# Fitting a helical minibinder to a helix-turn-helix domain

A surface that mixes exposed hydrocarbon with charged side chains poses a chemical problem: a binder must cover the nonpolar groups while leaving the polar ones access to water or a new partner. The site on this target, a helix-turn-helix domain protein from Planctomycetia, was such a surface, with tyrosine, valine and isoleucine lying among arginines and a glutamate.

Target sequence, possibly one domain of the protein: MEPSPTSLQLLTVPEVGERLKISTSAVYRLVESGRLSCHRIGNGRGVIRVSECDLREYLESCRQSRSTREPQAMVTRKPLRHLSA

Starting 78-residue minibinder: SITRFDRFLIRNMRDQMRFVRRIKRRLRRARSREEREEDEAVLRSTREDYRAIVRYFRRNGKDDLAEMIEREYRRAMQ

Modelled complex:
């Protein structure tokens, strides 16, 4: 049985920071730029909350192929891995 | 000088302080235990946010903004 993604699983901004191992202000930058989706709870503009789904989507958007640098030769030939083509 | 991101932080802190004032007013009324516990959790979260934002401004040499936020937070928690 899986927990409901929307109930009781909303995180505050500091809690997101603890999950991602970044500062609270860095989380606010992600929200400001639109890279991290969130909910605003309450009347007026409300307070920011982030769902587990929002976090998962953000982390998926951060996934990088291994196209940065490899210090050594590419042991995996181009056909099977993730590097050439 | 005050950056666009600084203004974003200040506006969000003010939104939270407005929310705090409403939560404190609601806690003075008769409420279910569940609703009270939720409201108290929101107040704790706001304090954590406040501390982090003040720390951000002090670390970035913006003590005047940190002091402004501290003054506003104290007023909201009265």
């Amino acid at each position: 049985m899986e927990p409901s993604p929307t109930s009781l699983q909303l995180l505050t901004v500091p809690e997101v920071g603890e999950r991602l191992k970044i500062s609270t202000s860095a989380v606010y930058r992600l929200v400001e730029s639109g890279r991290l989706s969130c909910h605003r709870i309450g009347n007026g503009r409300g307070v920011i909350r982030v769902s587990e789904c929002d976090l998962r989507e953000y982390l998926e958007s951060c996934r990088q192929s291994r196209s940065t640098r490899e210090p050594q030769a590419m042991v995996t030939r181009k056909p099977l891995r993730h590097l050439s083509a | 000088s005050i950056t666009r991101f600084d203004r974003f932080l200040i506006r969000n802190m003010r939104d939270q302080m407005r929310f705090v004032r409403r939560i404190k007013r609601r806690l003075r009324r008769a409420r279910s235990r569940e609703e009270r516990e939720e409201d108290e959790a929101v107040l704790r979260s706001t304090r954590e946010d406040y501390r982090a934002i003040v720390r951000y401004f002090r670390r970035n040499g913006k003590d005047d903004l940190a002091e402004m936020i501290e003054r506003e937070y104290r007023r909201a928690m009265q």

All structures and binding outcomes here were predicted by computation, and none was measured.

In the starting model, the binder's first helix set F5, F8 and L9 against target Y28 and reached target V47 with Q16 and F19. Its second helix met target T24, S25 and Y28, among others. Each candidate carried replacements in the binder and was compared with the baseline, the best design up to that point.

## Candidate 1

Replacing S with D at position 45 and A with F at position 52 resulted in a large predicted loss of binding. Both positions lay in the second helix, where S45 had grazed target T12 and A52 had rested on target T24. The candidate could not be placed reliably on the target, so the effects of new charge and new bulk remained unresolved. The starting design stayed the baseline.

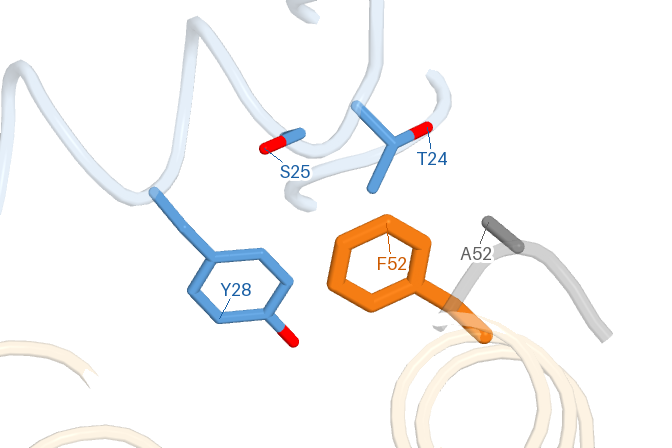
A to F at position 52 beside target T24, S25 and Y28, with the old side chain gray, the new one orange and target residues blue. The close-ups each come from a single predicted structure, whose polar contacts are dashed; the text goes by what most predictions agree on, which may be fewer bonds.

## Candidate 2

According to the prediction, the candidate with R to K at position 4 and D to W at position 15 bound about as well as the baseline. In the first helix, K4 lost a marginal contact with target E32. W15 gave up a salt bridge to target R40 and lay against target R40 and R45 in a shifted pose. Aromatic rings pack well against arginine, which may have offset the lost ion pair. Neither replacement was kept.

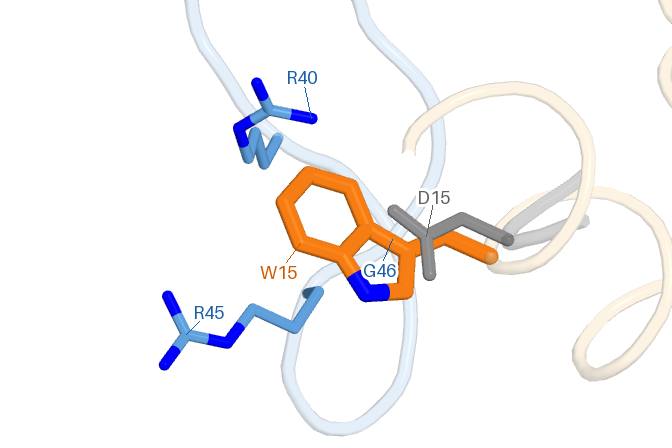
D to W at position 15, with target R40, R45 and G46.

## Candidate 3

Once N to H at position 12, V to Y at position 42 and A to F at position 52 were made, the modeled interaction was strengthened. Binder F52 covered target T24, S25 and Y28, where alanine had reached only T24. Y42 packed against target V47, whereas valine had merely brushed target R49. As the pose shifted, H12 exchanged contact with target Y28 and a hydrogen bond to target R40 for packing against target I48.

The larger rings plausibly buried more surface, although none could be credited alone. All three entered the baseline. Since F52 was tolerated here, D45 became the likelier cause of the first candidate's loss.

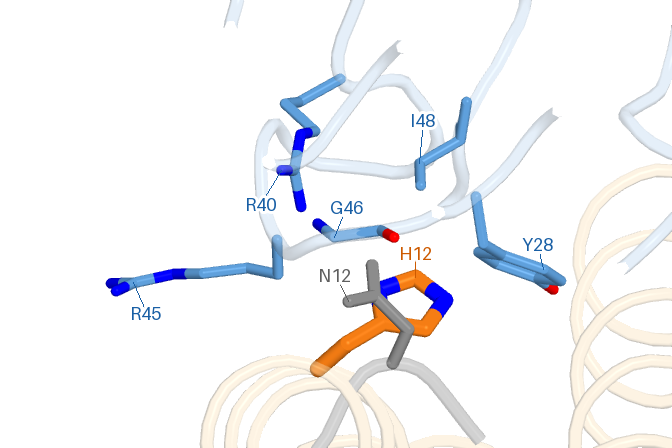
N to H at position 12, with target Y28, R40 and I48.

## Candidate 4

When the binder took on R to E at position 22 and Y to F at position 56, the result was a predicted improvement in binding. Position 22, in the first helix, had no lasting target contact before or after. In the second helix, F56 lost tyrosine's hydrogen bond to target R29 and only skimmed target S25 and R29, while binder F19 gained target N43. These contacts did not readily explain the gain, though less positive charge may have suited an arginine-rich site. Both replacements were carried forward.

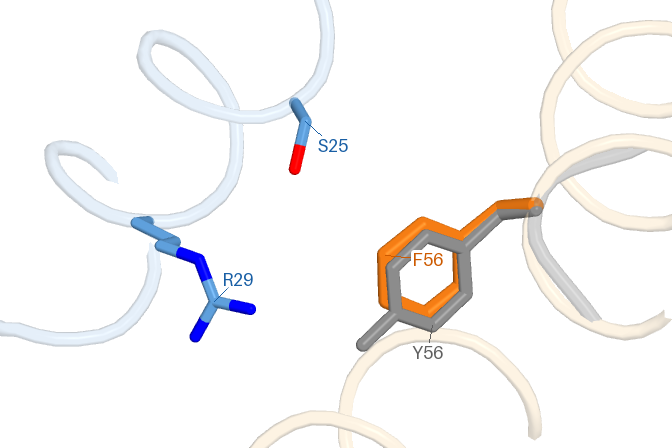
Y to F at position 56 near target S25 and R29, with the old binder superimposed on the new pose.

## Candidate 5

The candidate with E to L at position 34 and A to Q at position 41 was predicted to bind worse than the baseline. In the second helix, position 34 still lacked a steady partner, and position 41 still just reached target R49. Binder F8 gained target V31 while Y42 lost target G46, an exchange that offered no clear explanation. The baseline stood.

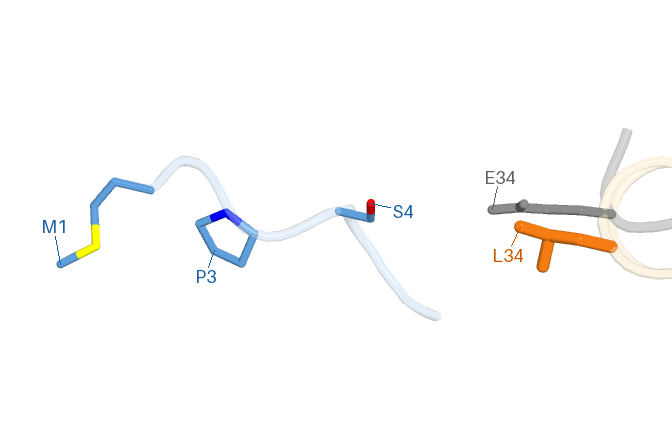
E to L at position 34, with target M1, P3 and S4.

## Candidate 6

With R to K at position 7, F to L at position 8 and E to I at position 48, the computed interaction was severely undermined. No dependable pose emerged. Binder R7 had made no steady contact and E48 had only grazed target P14, but F8 had lain against target Y28 and E32. Losing that broad ring was the most plausible cause, though it was not tested alone. All three replacements were dropped.

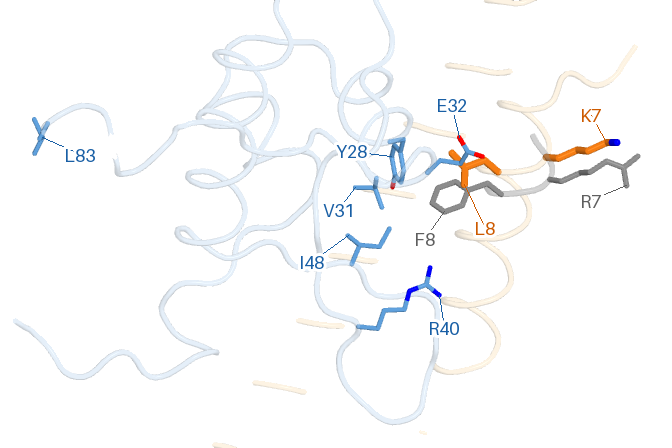
F to L at position 8 and R to K at position 7, with target Y28, V31 and E32.

## Candidate 7

Introducing H to V at position 12, F to Q at position 19 and S to W at position 45 brought a large predicted loss of binding. In the current baseline, H12 hydrogen-bonded to target R40 and S45 to target R49. V12 and W45 retained some packing but neither bond. Q19 bonded to the backbone of target N43 but lost the ring's contact with target G42, and binder R4 lost its salt bridge to target E32. Leaving charged groups without their partners may have contributed. The candidate was set aside.

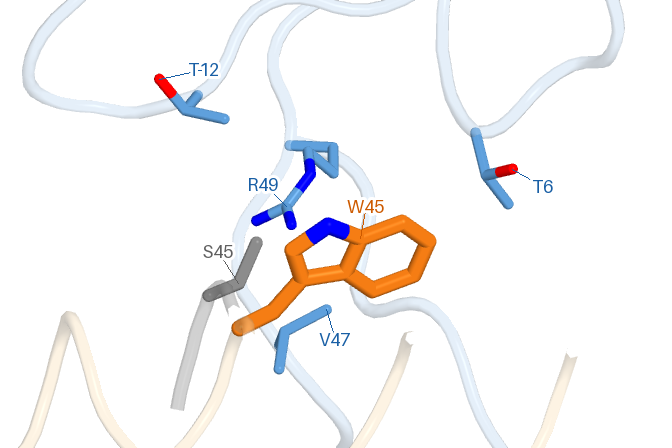
S to W at position 45, with target T12, V47 and R49.

## Candidate 8

According to the prediction, the candidate with M to L at position 17, A to S at position 41 and D to A at position 49 bound better than the baseline. L17, like the methionine, had no stable target contact. The small hydroxyl of S41 formed a hydrogen bond to target R49, while A49 surrendered one to target Y28. Stripping water from a carboxylate is costly, so the aspartate's bond may not have paid for itself. The three replacements were kept, their separate effects unknown.

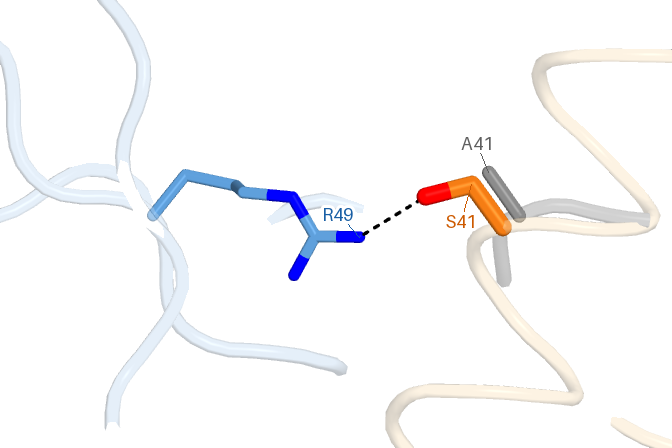
A to S at position 41, with target R49.

## Candidate 9

Once Q to I at position 16 and F to Y at position 56 were made, the predicted interaction remained about as strong as the baseline's. Q16 had packed against target G46 and V47, but I16 scarcely reached G46. Y56 did not recover its hydrogen bond to target R29. In a shifted pose, binder F19 traded target N43 for I41, G46 and V47, while D15 lost a salt bridge to target R45. Gains and losses apparently balanced, and the baseline was retained.

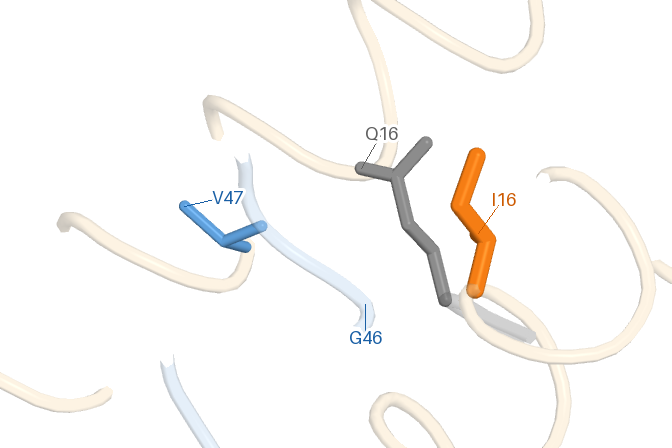
Q to I at position 16, with target G46 and V47.

## Candidate 10

When the binder took on F to M at both positions 8 and 52, predicted binding fell steeply, and no reliable complex was obtained. F8 had covered target Y28, V31 and E32, and F52 had covered target T24, S25 and Y28. Methionine is nonpolar but flexible and lacks a flat face, so hydrophobicity alone seemed insufficient at one or both positions. Neither replacement was adopted.

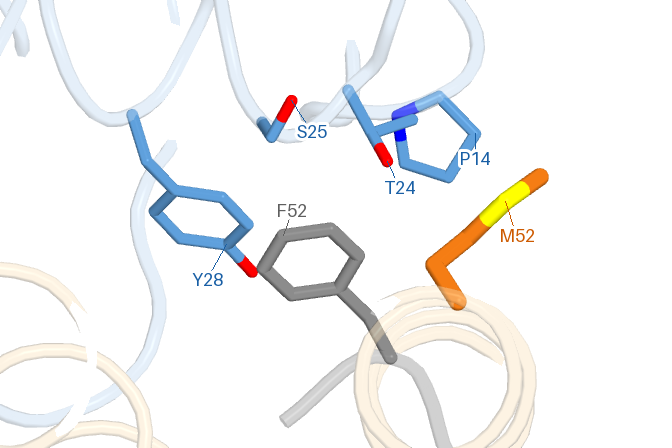
F to M at position 52, with target P14, T24, S25 and Y28.

## Candidate 11

The candidate with L to E at position 9 and S to D at position 41 was predicted to bind far worse than the baseline. Its placement was uncertain. L9 had rested against target Y28, and S41 had hydrogen-bonded to target R49. Aspartate could in principle pair with that arginine, making a charge in the nonpolar cluster at position 9 the stronger suspect. Both replacements were discarded.

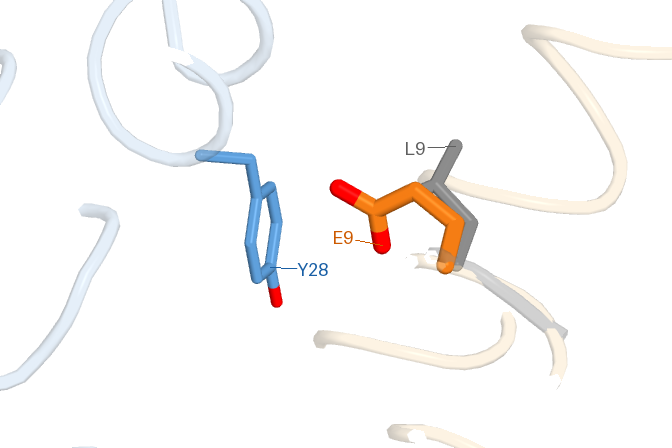
L to E at position 9 beside target Y28, with the candidate superimposed on the earlier design's pose.

## Candidate 12

After Q to L at position 16 and E to I at position 22, the modeled interaction was stronger. L16 preserved glutamine's contacts with target G46 and V47, while I22 had no steady partner. Binder F19 left target N43 for I41 and V47. Y42 gained target R49 but lost target G46, and S45 lost target V47. A nonpolar side chain probably suited this patch, and the earlier isoleucine's poor contact suggested that shape mattered too. The pair joined the baseline, with neither effect isolated.

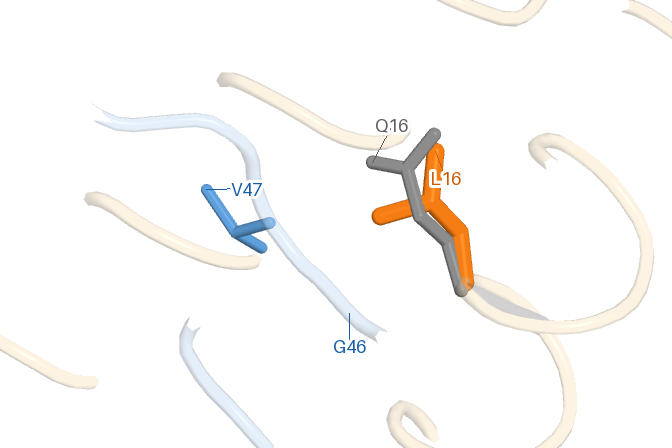
Q to L at position 16, with target G46 and V47.

## Candidate 13

Making L to F at position 16 and F to L at positions 19 and 52 resulted in a large predicted loss of binding, with no trustworthy pose. L16 had fitted against target G46 and V47, F19 against target I41, G42 and V47, and F52 against target T24, S25 and Y28. All three positions stayed hydrophobic, which pointed to shape: perhaps crowding at position 16, or gaps where the rings had been. The baseline was unchanged.

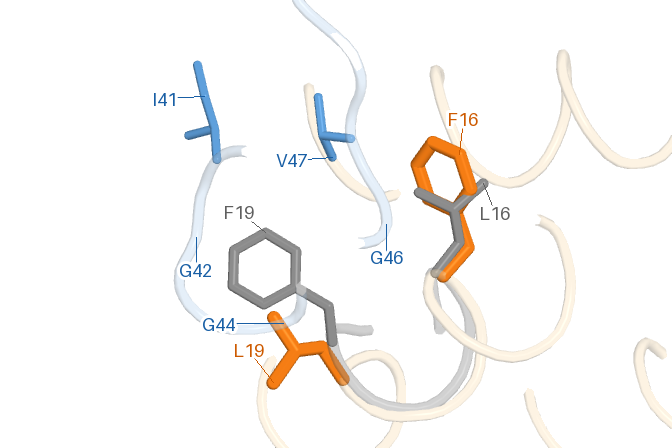
F to L at position 19 and L to F at position 16, with target I41, G42, G46 and V47.

## Candidate 14

In the prediction, the candidate with D to R at position 15 and F to Y at position 52 bound much like the baseline. Y52 kept the ring's contacts and added a hydrogen bond to target S25. R15 extended its packing from target R45 to R40 and G46 but brought like charges together. Binder F19 moved from target I41, G42 and V47 to N43 and G44. These effects may have canceled, and neither replacement was retained.

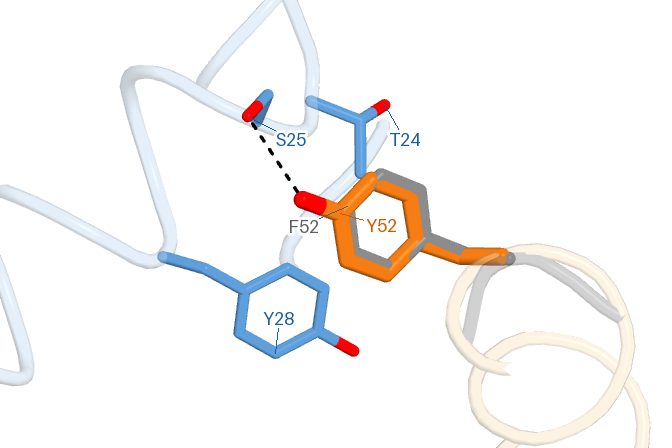
F to Y at position 52, with target T24, S25 and Y28.

## Candidate 15

Once F to M at position 5, L to Y at position 9 and F to V at position 56 were made, the computed interaction was greatly weakened. The pose shifted, and none of the new residues held a steady contact. F5 had covered target Y28, R29 and E32, and L9 had also met target Y28, whereas F56 had been peripheral. Disruption of the first-helix cluster was therefore the likelier explanation. The candidate was rejected.

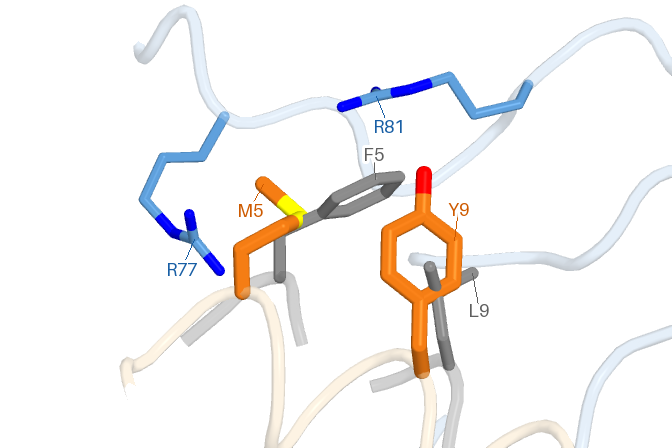
F to M at position 5 and L to Y at position 9, with target R77 and R81 and the old binder superimposed on the new pose.

## Candidate 16

When the binder took on R to P at position 4, H to N at position 12 and Y to L at position 42, the result was a large predicted loss of binding. P4 forfeited the salt bridge to target E32, and N12 exchanged packing against target I48 for a hydrogen bond to target R40. L42 kept target I41 but lost V47 and R49, and binder S41 lost its bond to that arginine. Despite some new packing elsewhere, any of these losses could have mattered. The baseline was kept.

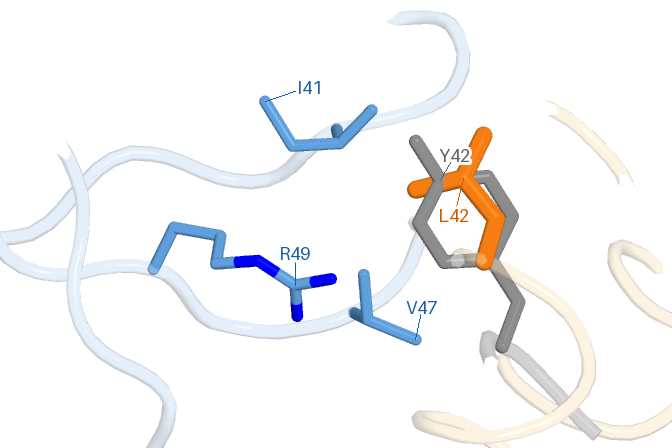
Y to L at position 42, with target I41, V47 and R49.

## What the target wanted from a binder

Candidate 12 was the best design, accumulating the replacements of candidates 3, 4 and 8 before its own. It was predicted to bind far better than the start, with a confidently modeled interface.

Final sequence: SITRFDRFLIRHMRDLLRFVRIIKRRLRRARSREEREEDESYLRSTREAYRFIVRFFRRNGKDDLAEMIEREYRRAMQ

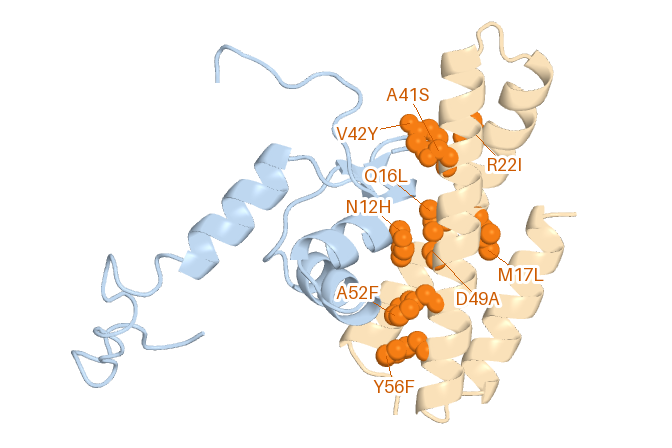
The final complex, with the target pale blue, the binder pale orange and side chains that differ from the start as orange spheres.

The predictions favored enclosing target Y28 with binder F5, F8, L9 and an aromatic ring at position 52, where tyrosine also appeared tolerable. They favored a second cluster, binder L16, F19 and Y42, around target V47, with H12 against target I48. Polar partners completed the interface: binder R4 for target E32, and small serines at positions 41 and 45 for target R49. Position 15 appeared permissive, and hydrogen bonds from positions 49 and 56 seemed dispensable.

Because replacements came in groups, the cautions for individual positions remained inferences. The predictions disfavored exchanging the clusters' rings for leucine or methionine, placing charge or extra bulk at position 9, and putting aspartate or tryptophan at position 45.